The target was the MH1 domain of human Mothers against decapentaplegic homolog 6 (SMAD6), an inhibitor of BMP signalling. The site was a helical surface bearing a mixture of charged and hydrophobic side chains, and the binder was a nanobody.

Target sequence: AALEPAGGGRSREARSRLLLLEQELKTVTYSLLKRLKERSLDTLLEAVESRGGVPGGCVLVPRADLRLGGQPAPPQLLLGRLFRWPDLQHAVELKPLCGCHSFAAAADGPTVCCNPYHFSRLCGPESP

Starting nanobody: EVQLVESGGGVVQPGRSLRLSCAASGFSLRKYSMHWVRQAPGKGLEWIGNIFRFNLTFYNPSLKSLVTISRDDSTNTLYLQMNSLRAEDTAIYYCARESDEIGSSIDGLDYWGKGTLVTVSS

Computed backbone of the complex, before any changes:
Amino acid sequence: AALEPAGGGRSREARSRLLLLEQELKTVTYSLLKRLKERSLDTLLEAVESRGGVPGGCVLVPRADLRLGGQPAPPQLLLGRLFRWPDLQHAVELKPLCGCHSFAAAADGPTVCCNPYHFSRLCGPESP
Amino acid sequence: EVQLVESGGGVVQPGRSLRLSCAASGFSLRKYSMHWVRQAPGKGLEWIGNIFRFNLTFYNPSLKSLVTISRDDSTNTLYLQMNSLRAEDTAIYYCARESDEIGSSIDGLDYWGKGTLVTVSS
């Protein structure tokens, strides 16, 4: 509509944009997960359901030019944001744990681990 | 043998809520994308939504505030919670399993239940 109540339109628009971004996150991540082999999906499922109690091995995926809201969203960001840190914004906030393939791998290498329990995050709350 | 059996349908008044169940056998629900689809009298199939591993749920945008899909892996049962039912929600409701192939379209659903009838009538 052309006319809005005072203050309410901006808040409602911001909430609508957040809902669209949340849907986009789920859709992009779903497409990534659907391409994983059964063993990789089982590894991720166990890690997520145990909340890291059984973190499992690396789940390596190709680095792809994936986007979320027009911004780069590599696999570790997508899974980290979806399953652990809903306010995660950038992959540089994530540090691979020393046992993860991504710890020693070149930043521009062909694959990256997307297991969210193979990373730590600077200064962010984990989802409940 | 893969089987899906829906239950919980019946006659309900407008504005009420209803939870449908889909008992699955022959496979583990947690490993597949599972869908709810409905068909109103004289109409084509309408996708309601799906649930995939990790409890990732996706909904038809026109229904998303009215429905919730969940599952119980210990009983291998899929659920559809429907709220604020309207006469337009009268339909046969089916649960269906997505094939291993990529996609979430109705064309990719390989096993279907026989459906459960929901009639919303005053």

All structures here were predicted, and every change in binding was computed from them rather than measured. Residues are numbered sequentially along each chain, not by an antibody scheme. Substitutions always refer to the nanobody, and each trial was built on and compared with the template, the best design up to that point.

Trial 1 made K31S+S33F+N50F. In CDR1, K31 formed a salt bridge with target E38 and S33 hydrogen-bonded to target Y30, a ring that N50 in CDR2 only grazed. The predicted effect was negative, and the starting design remained the template. The variant could not be placed reliably on the target, so its contacts were unknown. Two new phenyl rings may have crowded Y30, but the loss of the lysine could also have mattered.

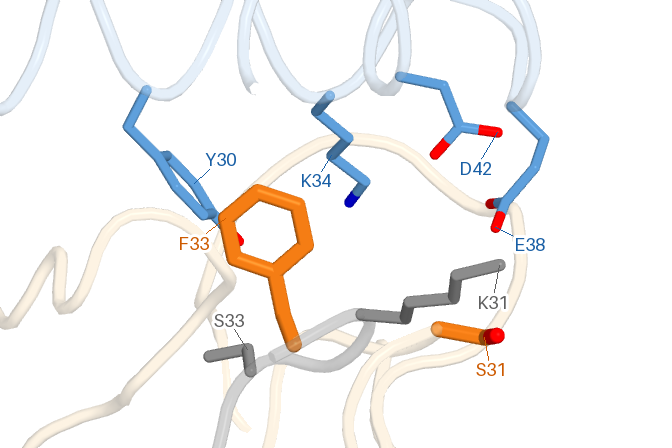
S33F and K31S near target Y30, K34, E38 and D42, with old side chains in gray, new ones in orange and target residues in blue. These views use one predicted model apiece and draw its polar contacts as dashes; the description keeps to bonds found in a majority of the models.

Trial 2 combined L29F+K31H+D100P. Of the old residues, only K31 had a lasting contact, its salt bridge to target E38. The variant was predicted to bind better and became the template. H31 lay against target E38 and L41 and hydrogen-bonded to D42, which also gained a salt bridge from binder R30. F29 made no stable contact, and P100 just brushed target K34. Histidine, able both to pack and to hydrogen-bond, was a plausible contributor, though it was not tested alone.

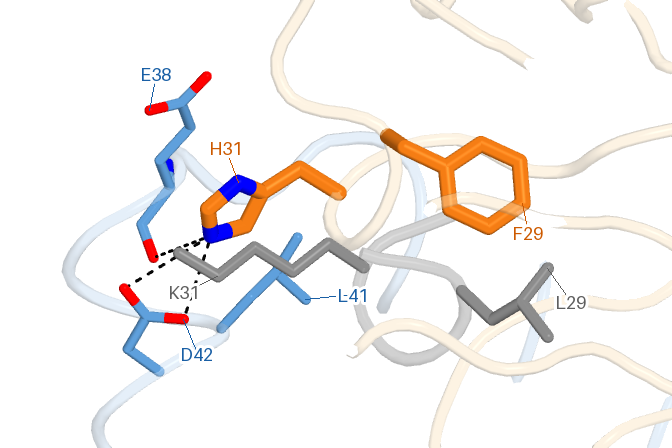
K31H and L29F, with target E38, L41 and D42.

Trial 3 introduced R53P+I102G. R53 in CDR2 paired with target D42 and leaned on L45, while I102 in CDR3 made a backbone hydrogen bond to target K34. The predicted effect was large and positive, and both substitutions were carried forward. P53 gave up the salt bridge but still touched L45, and G102 kept the backbone bond. A compact nonpolar residue may have suited the target leucines better than a long charged one, although trimming position 102 could have shared the credit.

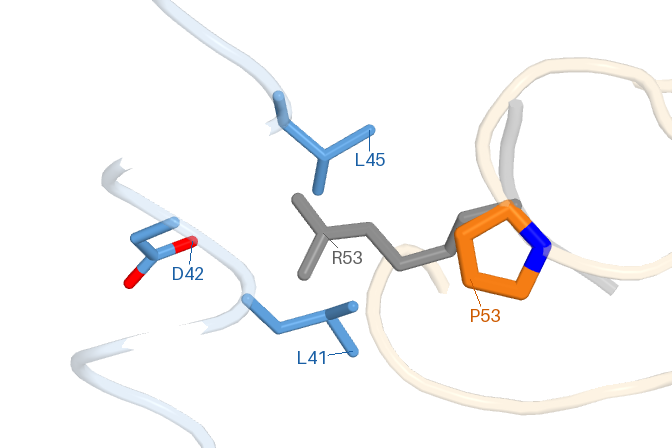
R53P beside target L41, D42 and L45.

Trial 4 tested S28T+E101D+I106M, at three loop positions with no persistent hold on the target. This design was predicted to bind slightly worse and was set aside. The new residues made no lasting contacts either. Elsewhere, binder P53 lost its contact with target L45 and binder E98 settled against target K34, but these shifts did not clearly explain the result.

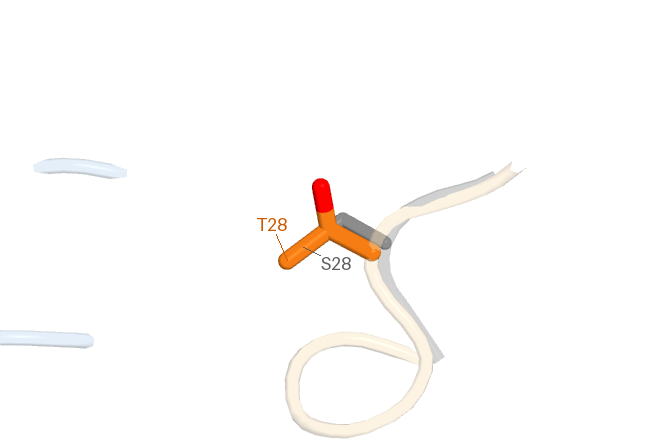
S28T, with no target residue near enough to be drawn.

Trial 5 changed CDR3 with S104G+D107E. S104 rested against target Y30, whereas D107 had no regular partner. Predicted binding was essentially unchanged, and the template stayed. G104 only skimmed Y30 and E107 remained unengaged, which suggested that the serine's packing contributed little.

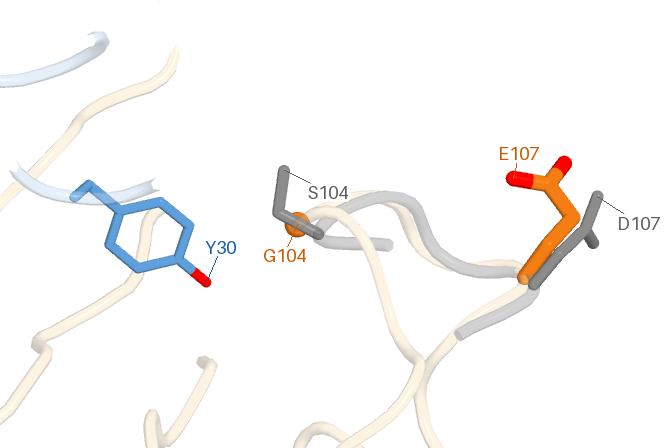
S104G and D107E, with target Y30.

Trial 6 was the single substitution S33V, at the CDR1 serine that hydrogen-bonded to target Y30. The variant was predicted to bind far worse, so serine was retained. V33 made no stable target contact, and the losses spread: binder R30 lost its salt bridge to target D42, H31 its packing on target L41, and F52 its packing on target L33. Valine lacks a hydroxyl and branches close to the backbone, so it probably both removed the bond and disturbed how the loops sat around Y30.

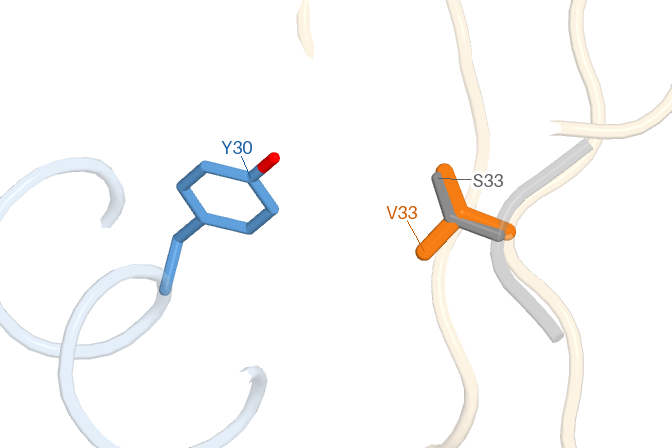
S33V next to target Y30.

Trial 7 made P53V alone, replacing the proline that touched target L45. The predicted effect was slightly positive, and valine entered the template. V53 packed against target L41 instead, while binder N50 gained a hydrogen bond to target Y30 and binder P100 a backbone bond to target K34. Valine kept the position compact and nonpolar, and release from proline's backbone constraint may have let the loop settle a little better.

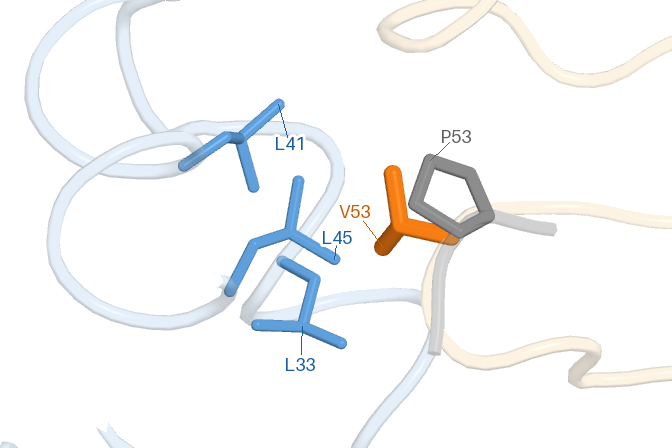
P53V among target L33, L41 and L45.

Trial 8 examined E98Q in CDR3. The glutamate hydrogen-bonded to target Y30 and lay along target K34, forming a salt bridge with it. With glutamine the nanobody was predicted to bind worse, and E98 was kept. Q98 preserved the bond to Y30 but lost both interactions with K34. The hydrogen bonds from binder N50 to Y30 and binder S99 to K34 also disappeared. Because glutamine has nearly the shape of glutamate without its charge, the comparison pointed to charge pairing as the important feature.

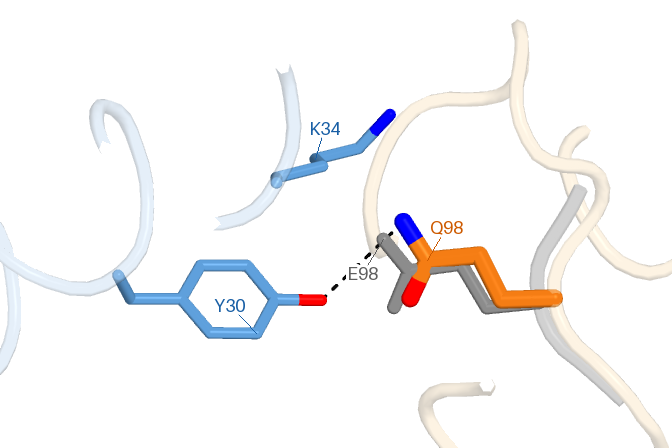
E98Q with target Y30 and K34.

Trial 9 brought together S28T+E101D+S105G. S28 made only glancing contact with target E38, and the two CDR3 residues had none that persisted. The predicted effect was neutral, leaving the template as it was. None of the replacements engaged the target. The packing of binder H31 on target L41 and the backbone bond from binder G102 to target K34 were lost, apparently at little cost.

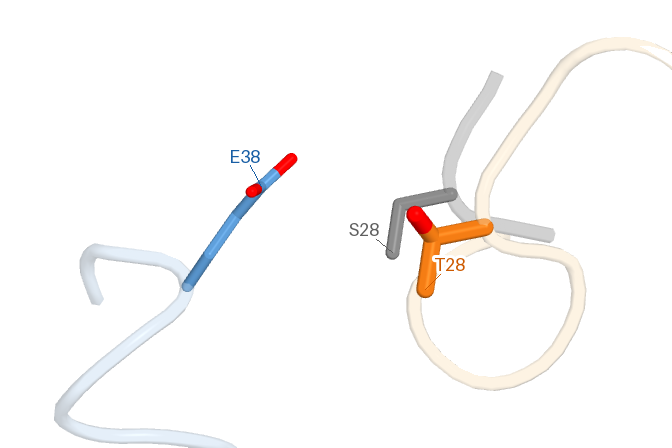
S28T near target E38.

Trial 10 made the aromatic substitutions S28Y+Y32W+F58Y. S28 and Y32 lay just within reach of target E38, while F58 in CDR2 covered target K26, T27 and Y30. The combination was predicted to bind worse and was dropped. Y28 grazed target D42, and W32 found no steady partner. Y58 hydrogen-bonded to the backbone of K26 and still packed on K26 and Y30, but no longer on T27. Binder H31 and S33 also lost some packing, so added bulk may have unsettled CDR1, though no single substitution could be blamed.

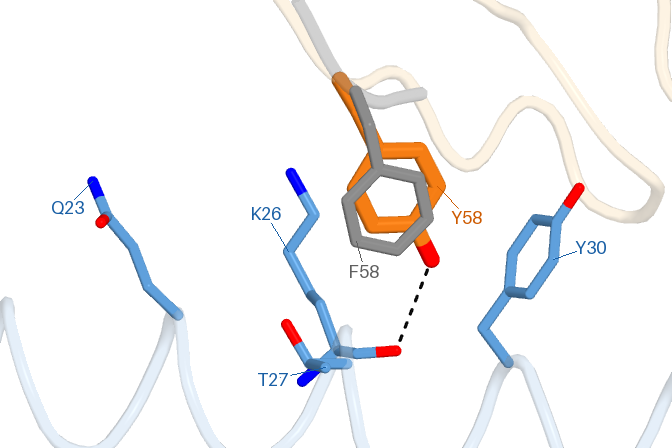
F58Y against target Q23, K26, T27 and Y30.

Trial 11 tested V53P+S104G+I106L. V53 contacted target L41, S104 contacted target Y30, and I106 had no stable partner. A slightly negative effect was predicted, and the template was unchanged. P53 shifted back to target L45, G104 scarcely reached Y30, and L106 stayed unengaged. Binder S33 and N50 both lost their hydrogen bonds to Y30. The result agreed with the small preference for valine in trial 7, although the other substitutions may have played a part.

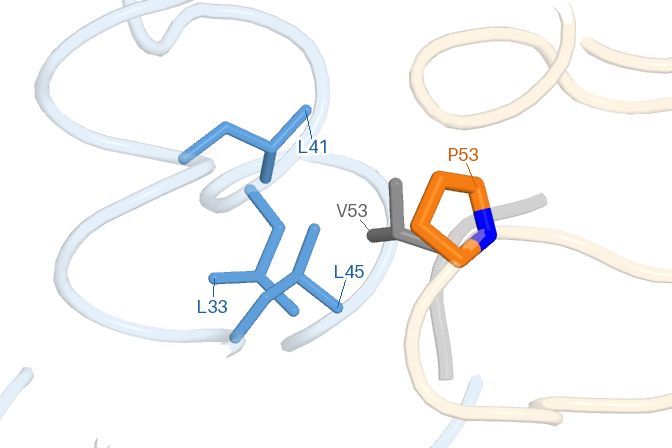
V53P with target L33, L41 and L45.

Trial 12 paired S28T+P100D. S28 lightly touched target E38, and P100 made a backbone hydrogen bond to target K34. The variant was predicted to bind about as well as the template and was not adopted. T28 had no lasting contact, while D100 kept the bond, as might be expected of an interaction made through the main chain. This hinted that proline at 100 had not been the main source of the gain in trial 2.

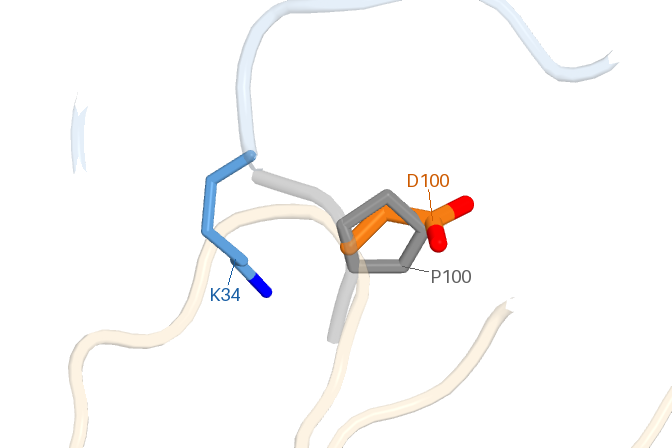
P100D beside target K34.

Trial 13 altered neighbouring CDR2 residues with V53W+F54V. V53 touched target L41, and F54 sat in a hydrophobic patch formed by target L33, L44, L45, V48 and F83. The predicted effect was negative, and neither substitution was kept. W53 took over most of that patch, though not V48, and V54 lost steady contact. Binder S33 and N50 no longer hydrogen-bonded to target Y30. Supplying the ring from the adjacent position probably shifted the loops enough to compromise the rest of the interface.

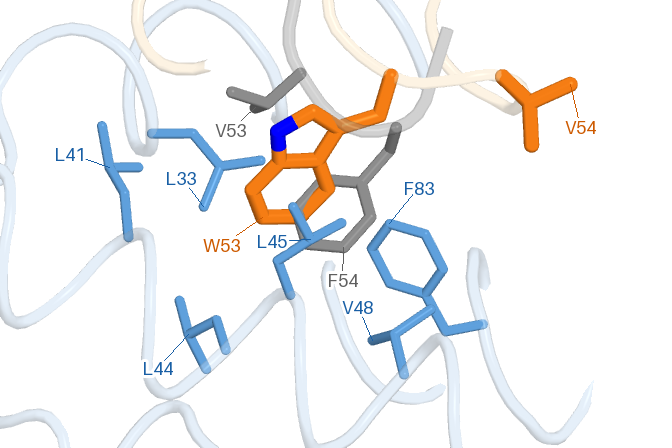
V53W and F54V, with target L33, L41, L44, L45, V48 and F83.

Trial 14 made H31K+N55G. H31 packed against target E38, L41 and D42 and hydrogen-bonded to D42, while N55 had no consistent contact. This variant was predicted to bind worse, so the template stood. K31 formed salt bridges with both E38 and D42 and packed on E38 and L41, and G55 remained unengaged. Together with trial 2, this suggested that the fit of the histidine ring was worth more than extra charge pairs, though both comparisons included other substitutions.

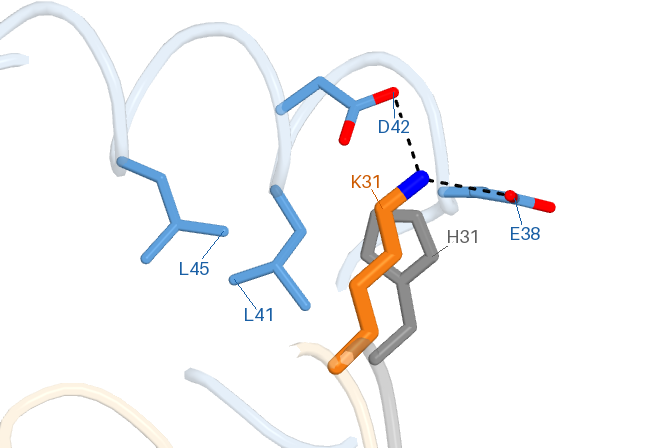
H31K near target E38, L41, D42 and L45.

Trial 15 introduced S28F+E98W. S28 brushed target E38, and E98 held target Y30 by a hydrogen bond and K34 by packing and a salt bridge. The predicted effect was strongly negative, and the variant was discarded. F28 packed on E38, while W98 lay against K34 with neither polar interaction. Backbone bonds from binder T57 to target K26 and from binder S99 to K34 were also lost. In light of trial 8, removal of the charge was a likely cause, perhaps compounded by the bulk of either ring.

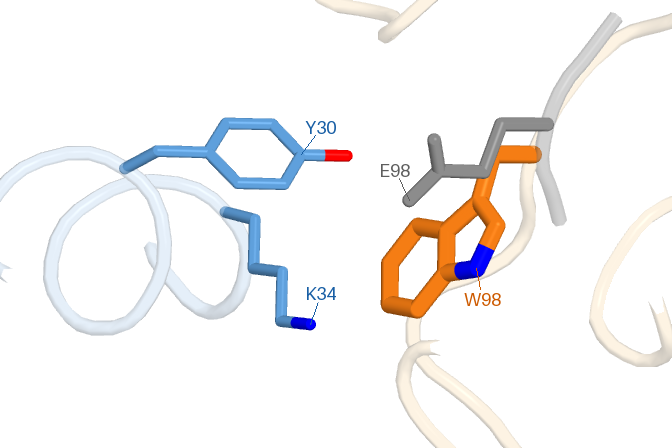
E98W with target Y30 and K34.

The best design overall was the template from trial 7, which differed from the start by L29F+K31H+R53V+D100P+I102G. It was predicted to bind far better than the starting nanobody, and its interface was modelled with confidence.

Final sequence: EVQLVESGGGVVQPGRSLRLSCAASGFSFRHYSMHWVRQAPGKGLEWIGNIFVFNLTFYNPSLKSLVTISRDDSTNTLYLQMNSLRAEDTAIYYCARESPEGGSSIDGLDYWGKGTLVTVSS

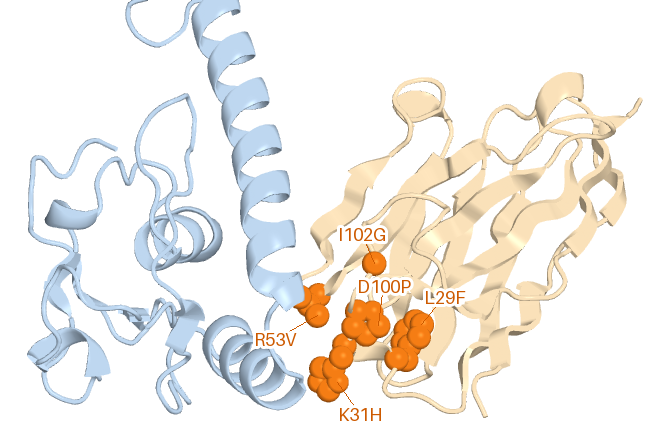
The whole final complex, with the target in pale blue, the binder in pale orange and side chains that differ from the start as orange spheres.

The predictions favored a binder that met target Y30 and K34 with well-placed polar groups: a small hydroxyl side chain at 33 and a negatively charged glutamate at 98, supported by N50 and by CDR3 backbone hydrogen bonds. Binder F52 and F58 supplied aromatic packing around Y30, and F54 occupied the hydrophobic patch, preferably with a compact nonpolar neighbour such as valine at 53. Facing the acidic target residues E38 and D42, the favored designs carried histidine at 31 alongside R30.

Modest changes at binder positions 28, 100, 101 and 104 to 107 had little predicted effect. The predictions disfavored a larger nonpolar residue at 33, loss of the charge at 98, moving the aromatic ring from 54 to 53, and combinations that loaded CDR1 with bulky rings at 28 and 32. Additional salt bridges did not in themselves improve predicted binding.